The target is a CENP-V/GFA domain-containing protein: MSDAIENVLATCHCGAVSIRLPKAPTEITHCNCSLCRRYGVLWAYYAIADVVIETKSPTGTYAWGGKNVDFHRCSGCGCVTHWYPRKAGRENLGINARLLEPKLLAAADIRYKDSAGTGLFN

The starting binder is a nanobody (VHH): QLQLVESGGGLVQAGGSLRLSCTASGSTDNMGWFRQGPGKEREFVAYIGYDGGLTYYADSVKGRFTISRDNAKNTLYLQMNSLKSEDTAVYYCAAEVFRGTRLDYVWGKGTRVTVSS

Computed backbone of the complex, before any changes:
């Protein structure tokens, strides 16, 4: 069993948004919904309690569909950084795994979610 | 293992109403209804957040269908009003569940709705 790299940093291009993760992701989700395909994002999921998100200025947000989450982007460089629940009681968030160093991203297994079709993982 | 069981399907005349229920065997995160008509692909119908506050509907059902949930009973509902023949389908309940850092869907077996003209 291989160990994941610990205490990992995901940053937007300009550095204004910095996300500290307890471990590099071992799996990432490729979602093909209308929004995610346009973002070009890959999601890594974490418990909110395990993640520290630091910003130098407020992120921009976007909500659509069920409007259960806000999609965050850096106000400076425009990178999509994470989604965060809009309501209390949810315990998970999604991190844009493309903000990780490429080696960490390449080491993770990709799971394909057919959000534009069945809504299921393939 | 989490299980979802739909009920409430049946035969109904166009213009009529029907209420579907979906009972989960345990706690779930977000939930939704999907349907598959004869010879068609499964399509999204409605979605509801865990807290029950945020909802979303496919354009084809807006204003006619209402999704709701009762977390104390682990039950999801779909109130379908002003039914049309194109609403004829098997309706599936689905729930999102996080298993650690993985997001999975769990599905019910479906309940049939037939709308006669």
């Amino acid at each position: 069993m291989s160990d994941a790299i610990e205490n990992v940093l995901a940053t937007c291009h300009c550095g204004a948004v910095s996300i500290r993760l307890p471990k590099a992701p071992t799996e990432i989700t490729h979602c093909n919904c209308s929004l995610c395909r346009r973002y070009g994002v890959l999601w890594a999921y974490y418990a909110i309690a395990d993640v520290v998100i630091e910003t130098k200025s407020p992120t921009g947000t976007y909500a659509w569909g069920g409007k259960n989450v806000d999609f965050h982007r850096c106000s400076g460089c425009g990178c999509v950084t994470h989604w965060y629940p809009r309501k209390a009681g949810r315990e998970n968030l999604g991190i844009n795994a493309r903000l990780l160093e490429p080696k960490l991203l390449a080491a993770a297994d990709i799971r394909y979610k057919d959000s534009a079709g069945t809504g299921l993982f393939n | 293992q989490l299980q979802l069981v739909e009920s409430g399907g049946g035969l109904v005349q166009a213009g009529g109403s029907l209420r579907l229920s979906c009972t989960a065997s345990g706690s779930t995160d977000n939930m939704g209804w999907f349907r598959q008509g004869p010879g068609k692909e499964r399509e999204f119908v409605a979605y509801i957040g865990y807290d029950g506050g945020l909802t979303y509907y496919a354009d084809s059902v807006k204003g006619r269908f209402t999704i709701s949930r009762d977390n104390a009973k682990n039950t999801l509902y779909l109130q379908m009003n002003s039914l049309k023949s194109e609403d004829t389908a098997v309706y599936y309940c689905a729930a999102e569940v996080f298993r650690g850092t993985r997001l999975d869907y769990v599905w019910g077996k479906g309940t049939r709705v037939t709308v006669s003209s």

The site spans target strands bearing Tyr45, Trp83 and the charged Glu27, Arg111 and Lys113, together with neighboring loops. Binder Phe98 and Leu103 lie against its aromatic residues, while binder Asp29, Arg102 and Asp104 form salt bridges. Numbering is sequential along each chain and follows no antibody scheme. All structures and binding effects here are inferred by computation, not observed.

## Variant 1: N30D, Y47L, Y105Q

In the starting binder, Asn30 grazes target Arg90, Tyr47 has no steady partner, and Tyr105 rests on target Gly119 and Leu120. The variant scores above the start and becomes the working design.

Asp30 pairs with target Lys113, Leu47 meets Gly119, and Gln105 hydrogen-bonds to the Gly119 backbone while staying against Leu120. Together these gains probably outweigh the loss of binder Asp104's salt bridge and some packing by binder Arg102.

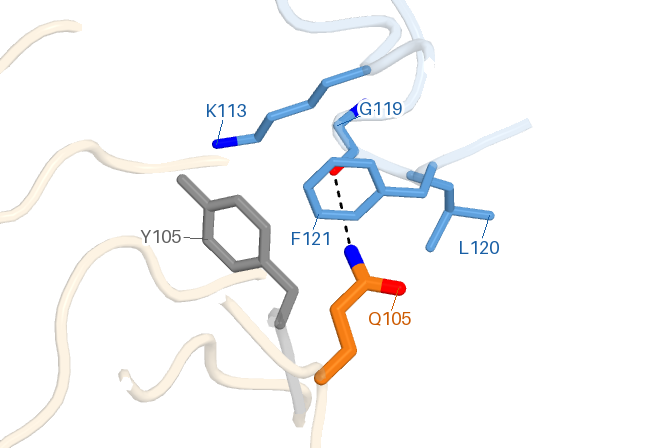
Y105Q is shown with target Lys113, Gly119, Leu120 and Phe121 in blue, the old side chain in gray and the new in orange. Each close-up shows one of several predicted models, with close polar atoms joined by dashes; a bond that most other predictions lack is treated as absent in the text.

## Variant 2: L54I, R99T, Q105E

Binder Leu54 contacts target Trp64, Arg99 has no regular partner, and Gln105 bonds to the target's Gly119 backbone. Predicted affinity decreases sharply, and no reliable pose emerges. Glutamate cannot donate glutamine's hydrogen bond, which may contribute.

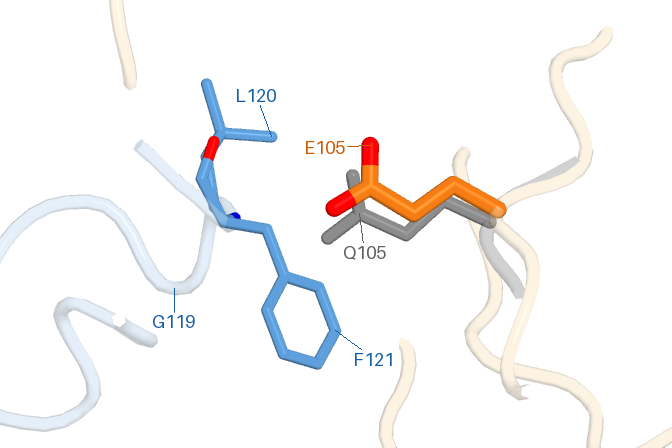
Q105E is overlaid on the earlier pose beside target Gly119, Leu120 and Phe121.

## Variant 3: D30T, F98K, Q105W

Binder Asp30 pairs with target Lys113, Phe98 sits against Tyr45, Trp83 and Asn92, and Gln105 holds Gly119 and Leu120. This variant scores far below the working design and cannot be placed confidently. Putting a charge into an aromatic patch while removing two polar partners is plausibly costly.

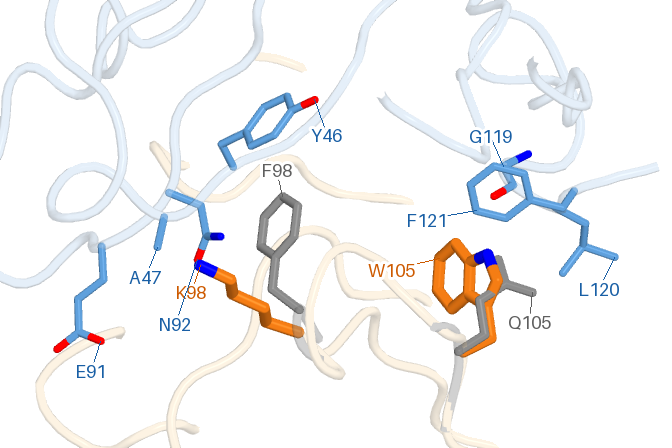
F98K and Q105W are overlaid on the earlier pose near target Tyr46, Asn92 and Leu120.

## Variant 4: Y50N, E96D, Q105F

Binder Tyr50 leans on target Arg90, Glu96 pairs with Lys113, and Gln105 bonds to Gly119. A large decrease in predicted affinity follows, with the pose uncertain. Aspartate may be too short for the salt bridge, and phenylalanine has no side-chain donor.

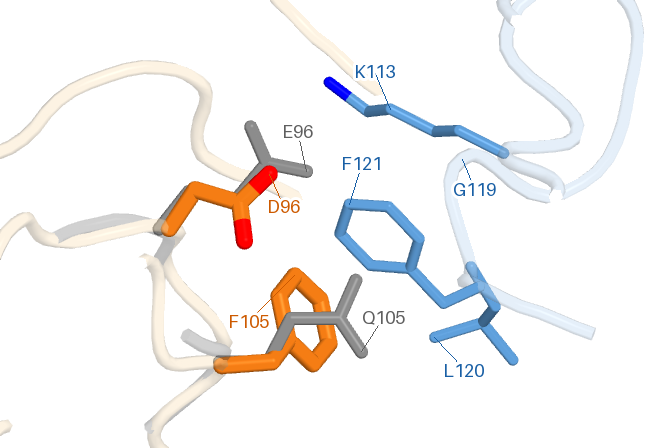
Q105F and E96D are superposed on the earlier pose by target Lys113, Gly119 and Leu120.

## Variant 5: E96T, R102D

Binder Glu96 pairs with target Lys113, while Arg102 pairs with Glu27 and lies against the like-charged Arg111. The result scores far below the working design, without a dependable pose. Removing both salt bridges probably costs more than any attraction to Arg111 repays.

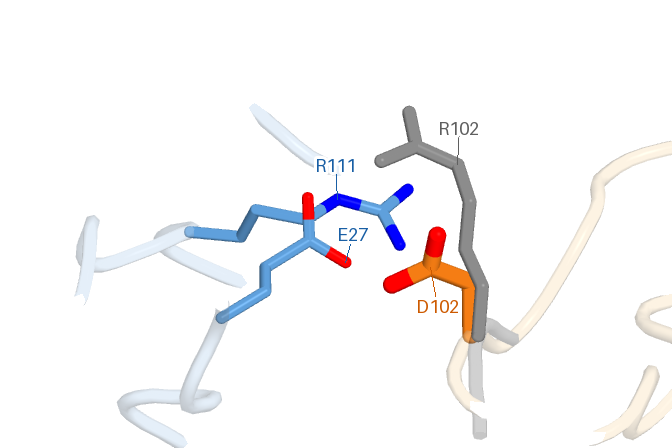
R102D is overlaid on the earlier pose with target Glu27 and Arg111.

## Variant 6: D51S, F98W, T101F

Binder Asp51 contacts target Asn68, Phe98 meets Tyr45, Trp83 and Asn92, and Thr101 touches Tyr45 and Tyr46. Predicted affinity decreases greatly. No trustworthy pose shows why, though two enlarged side chains might crowd the aromatic patch.

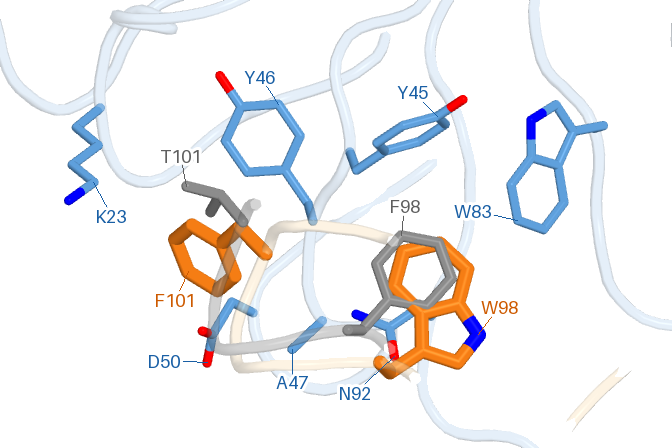
F98W and T101F appear with target Tyr45, Tyr46, Trp83 and Asn92.

## Variant 7: D30W, R102E

Binder Asp30 and Arg102 form salt bridges with target Lys113 and Glu27, respectively. The pair of mutations scores far below the working design and leaves the pose unresolved. Neither bridge can persist, and Glu102 would be expected to repel Glu27.

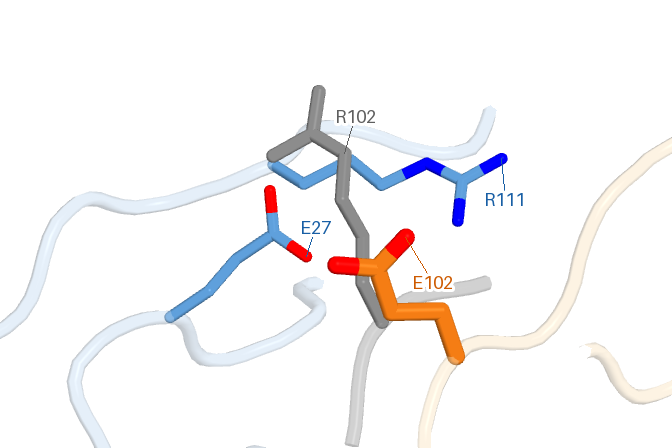
R102E is shown with target Glu27 and Arg111.

## Variant 8: L54I, R99S, Q105E

Binder Leu54 and Gln105, partners of target Trp64 and Gly119, change as in variant 2, while the unpartnered Arg99 becomes serine. Predicted affinity again decreases steeply, with no reliable pose. Suspicion falls on the shared mutations, although both variants also remove Arg99.

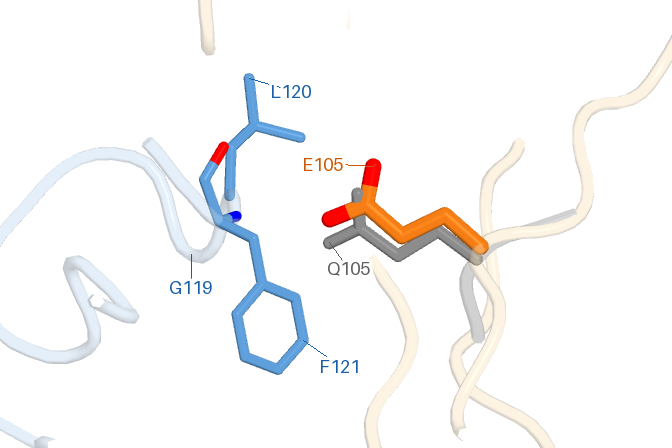
Q105E is superposed on the earlier pose near target Gly119, Leu120 and Phe121.

## Variant 9: Y50Q, D51Y, F98M

Binder Tyr50 touches target Arg90, Asp51 touches Asn68, and Phe98 occupies the aromatic patch. The variant scores far below the working design, its placement uncertain. Flexible glutamine and methionine may substitute poorly for two flat rings.

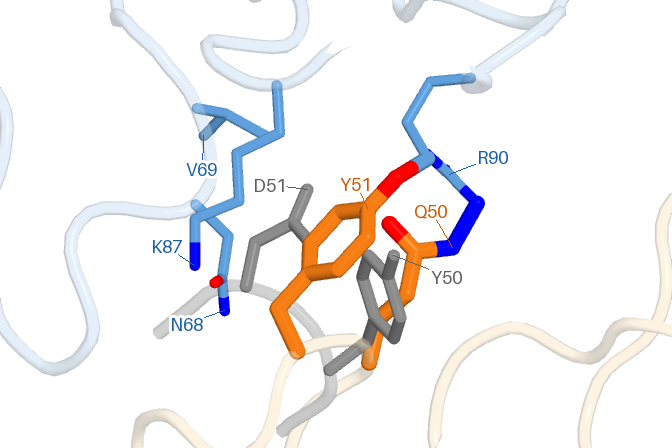
D51Y and Y50Q appear beside target Asn68, Val69, Lys87 and Arg90.

## Variant 10: G52Q, F98W

Binder Gly52 has no steady contact, and Phe98 meets target Tyr45, Trp83 and Asn92. Predicted affinity decreases.

Trp98 keeps the same partners and Gln52 finds none, but the pose shifts. Binder Asp30 trades target Lys113 for Asn68, binder Leu54 trades Trp64 for Lys67, and binder Leu103 leaves Phe121. The larger ring may fit only by displacing the binder.

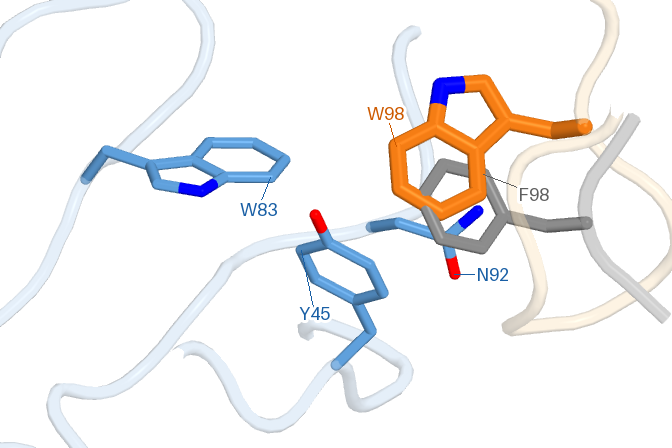
F98W is shown among target Tyr45, Trp83 and Asn92.

## Variant 11: G100L, T101Y

Binder Gly100 brushes target Asn92, and Thr101 rests on Tyr45 and Tyr46. The variant scores about level with the working design, which is retained.

Leu100 still only brushes Asn92. Tyr101 leaves Tyr45, contacts target Pro22, Lys23 and Tyr46, and hydrogen-bonds to target Asp50. These gains may be offset as binder Asp30 loses its salt bridge and Leu54 loses target Trp64.

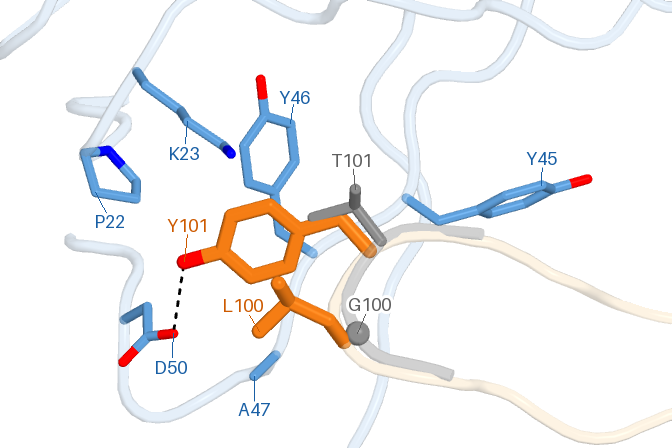
T101Y and G100L appear with target Pro22, Lys23, Tyr46 and Asp50.

## Variant 12: L47I, D51K, L54I

Binder Leu47, Asp51 and Leu54 contact target Gly119, Asn68 and Trp64, respectively. Predicted affinity decreases sharply, and the model settles on no clear pose. Lysine may be unwelcome near target Arg90, and isoleucine's branching could disturb either leucine contact.

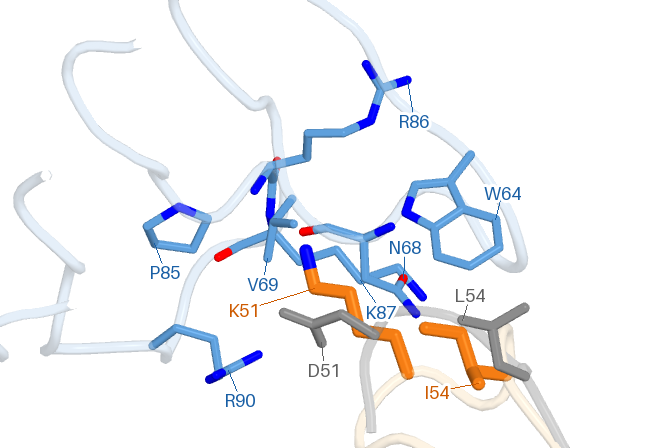
D51K and L54I are overlaid on the earlier pose near target Trp64, Asn68 and Arg90.

## Variant 13: G52I, L54V, R102Y

Binder Gly52 lacks a steady partner, Leu54 meets target Trp64, and Arg102 pairs with Glu27. This combination scores below the working design.

In a shifted pose, Ile52 remains unpartnered and Val54 merely skims target Gly66 and Asn68. Tyr102 lies against Glu27 and Arg111 without a salt bridge, and binder Asp51 and Trp107 lose packing. The neutral ring apparently cannot make up for these losses.

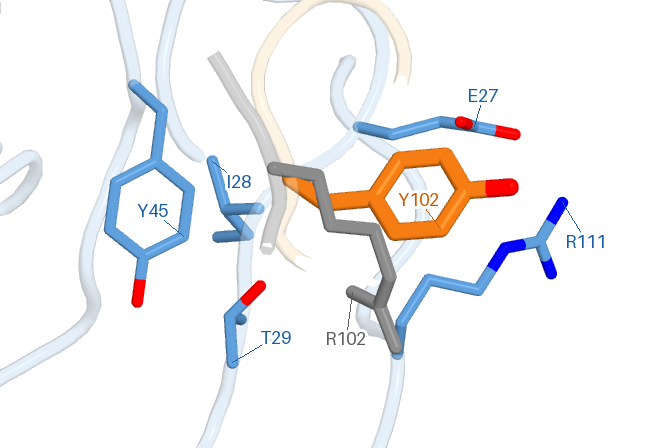
R102Y is shown by target Glu27 and Arg111, with the old binder overlaid on the new pose.

## Variant 14: D29Y, G53H, R102D

Binder Asp29 pairs with target Arg90, Gly53 grazes Gly66, and Arg102 pairs with Glu27. Predicted affinity decreases greatly, with no dependable pose. As in variants 5 and 7, an acid facing Glu27 is a likely contributor, though it is not tested alone.

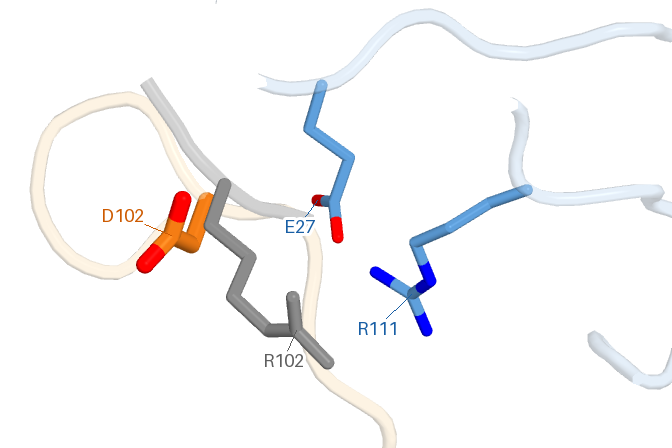
R102D appears beside target Glu27 and Arg111.

## Variant 15: D29I, D51L

Binder Asp29 forms a salt bridge with target Arg90, while Asp51 lies against Asn68 and bonds to it through the backbone. The variant scores far above the working design and replaces it.

Ile29 only grazes Arg90, but Leu51 settles onto target Val69 and Trp83. Binder Tyr50 also gains Val69 and binder Glu96 adds packing against Lys113, although binder Arg69 now approaches the like-charged target Arg90. Covering nonpolar surface with leucine probably outweighs the lost salt bridge, but the two mutations are not separated.

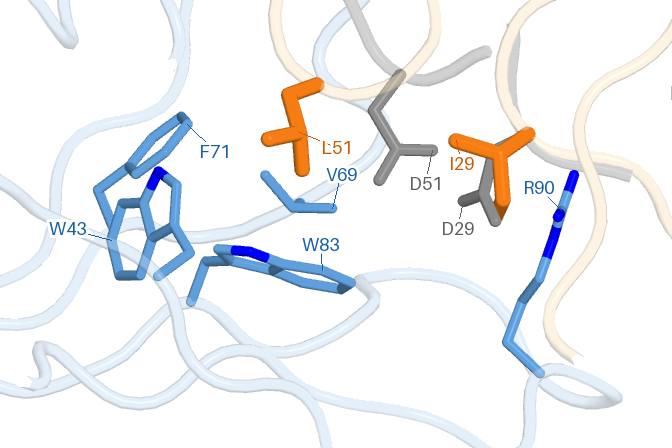
D51L and D29I are shown near target Val69, Trp83 and Arg90, with the old binder overlaid on the new pose.

## Variant 16: I29D, Y50S

Binder Ile29 grazes target Arg90, and Tyr50 now spreads across Asn68, Val69, Trp83 and Arg90. Predicted affinity decreases steeply.

Asp29 restores its salt bridge, while Ser50 keeps only the backbone hydrogen bond to Asn68. Binder Thr28, Phe44 and Leu47 also lose contacts. The missing ring is the likeliest cause, since serine covers little of that surface.

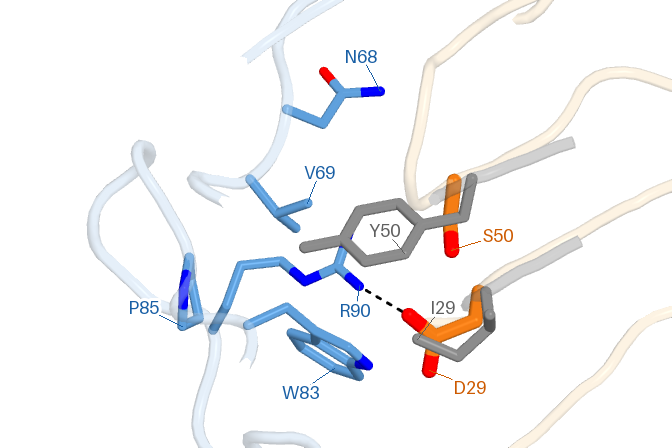
Y50S and I29D appear with target Asn68, Val69, Trp83 and Arg90.

## Variant 17: T28W, Y50V, G52Y

Binder Thr28, Tyr50 and Gly52 make backbone hydrogen bonds to target Arg90, Asn68 and Gly66, respectively, and the Tyr50 ring covers Val69 and Trp83. The variant scores far below the working design.

Those bonds survive, and Tyr52 reaches target Cys33, Trp64 and Phe71. Val50, however, loses the ring's packing, and binder Phe44, Leu47 and Tyr56 lose contacts along target Ala116 to Thr118. This again suggests that position 50 needs a broad side chain.

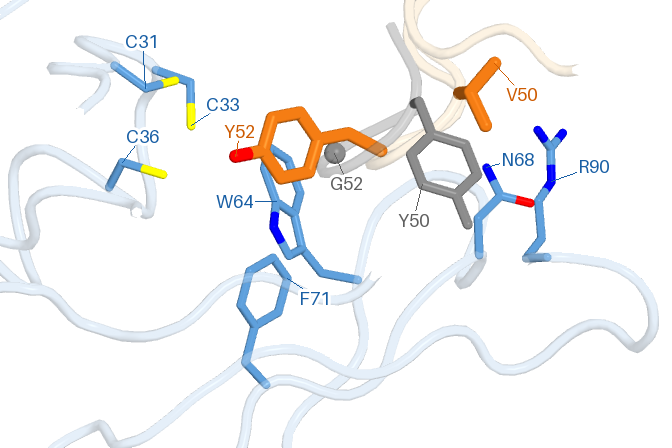
G52Y and Y50V are shown near target Cys33, Trp64, Asn68 and Phe71.

## Variant 18: L51V, G100V

Binder Leu51 rests on target Val69 and Trp83, and the Gly100 backbone now bonds to Asn92. There is a large decrease in predicted affinity.

Val51 keeps both partners and adds target Phe71. Val100 loses the hydrogen bond and only skims target Lys23, Tyr45 and Tyr46, while contacts elsewhere rearrange. Branched valine may distort the loop, but leucine was tolerated at position 100 in variant 11, before that bond formed, so the cause remains uncertain.

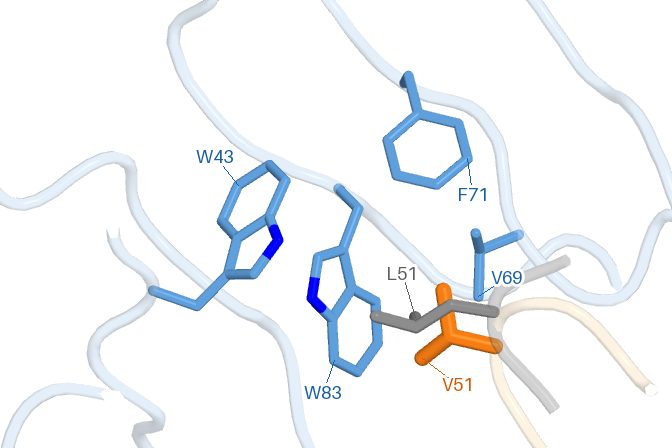
L51V appears among target Trp43, Val69, Phe71 and Trp83.

## The resulting design

Variant 15 is the best overall. It carries D29I, N30D, Y47L, D51L and Y105Q, scores far above the start, and has a confidently predicted interface.

Its sequence is: QLQLVESGGGLVQAGGSLRLSCTASGSTIDMGWFRQGPGKEREFVALIGYLGGLTYYADSVKGRFTISRDNAKNTLYLQMNSLKSEDTAVYYCAAEVFRGTRLDQVWGKGTRVTVSS

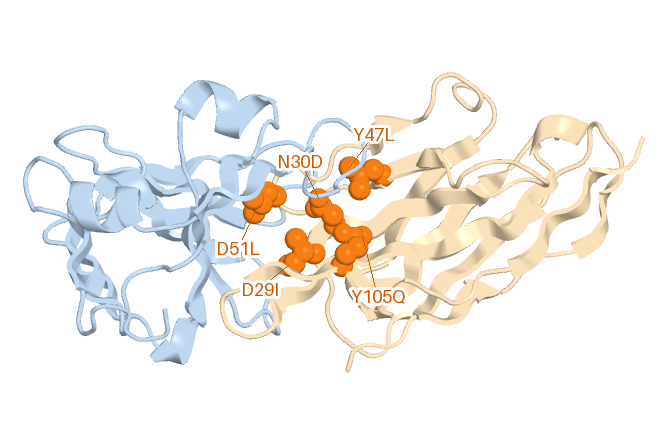
The final complex shows the target in pale blue, the binder in pale orange, and side chains changed from the start as orange spheres.

The predictions favor a nonpolar center, with binder Tyr50 and Leu51 over target Val69 and Trp83, and binder Phe98 and Leu103 against target Tyr45. Around it they favor complementary charges: acids at binder positions 30 and 96 for target Lys113, and arginine at 102 for target Glu27. Binder Leu54 suits target Trp64, Leu47 and Gln105 suit the target's Thr118 to Leu120 loop, and Gly52 and Gly100 supply backbone hydrogen bonds.

The predictions disfavor small side chains at binder position 50, charge at 51, replacement of Phe98, and acids at 102 or 105, although each preference is inferred from combined mutations. Added bulk brings no predicted benefit where its new contacts come at the expense of existing ones.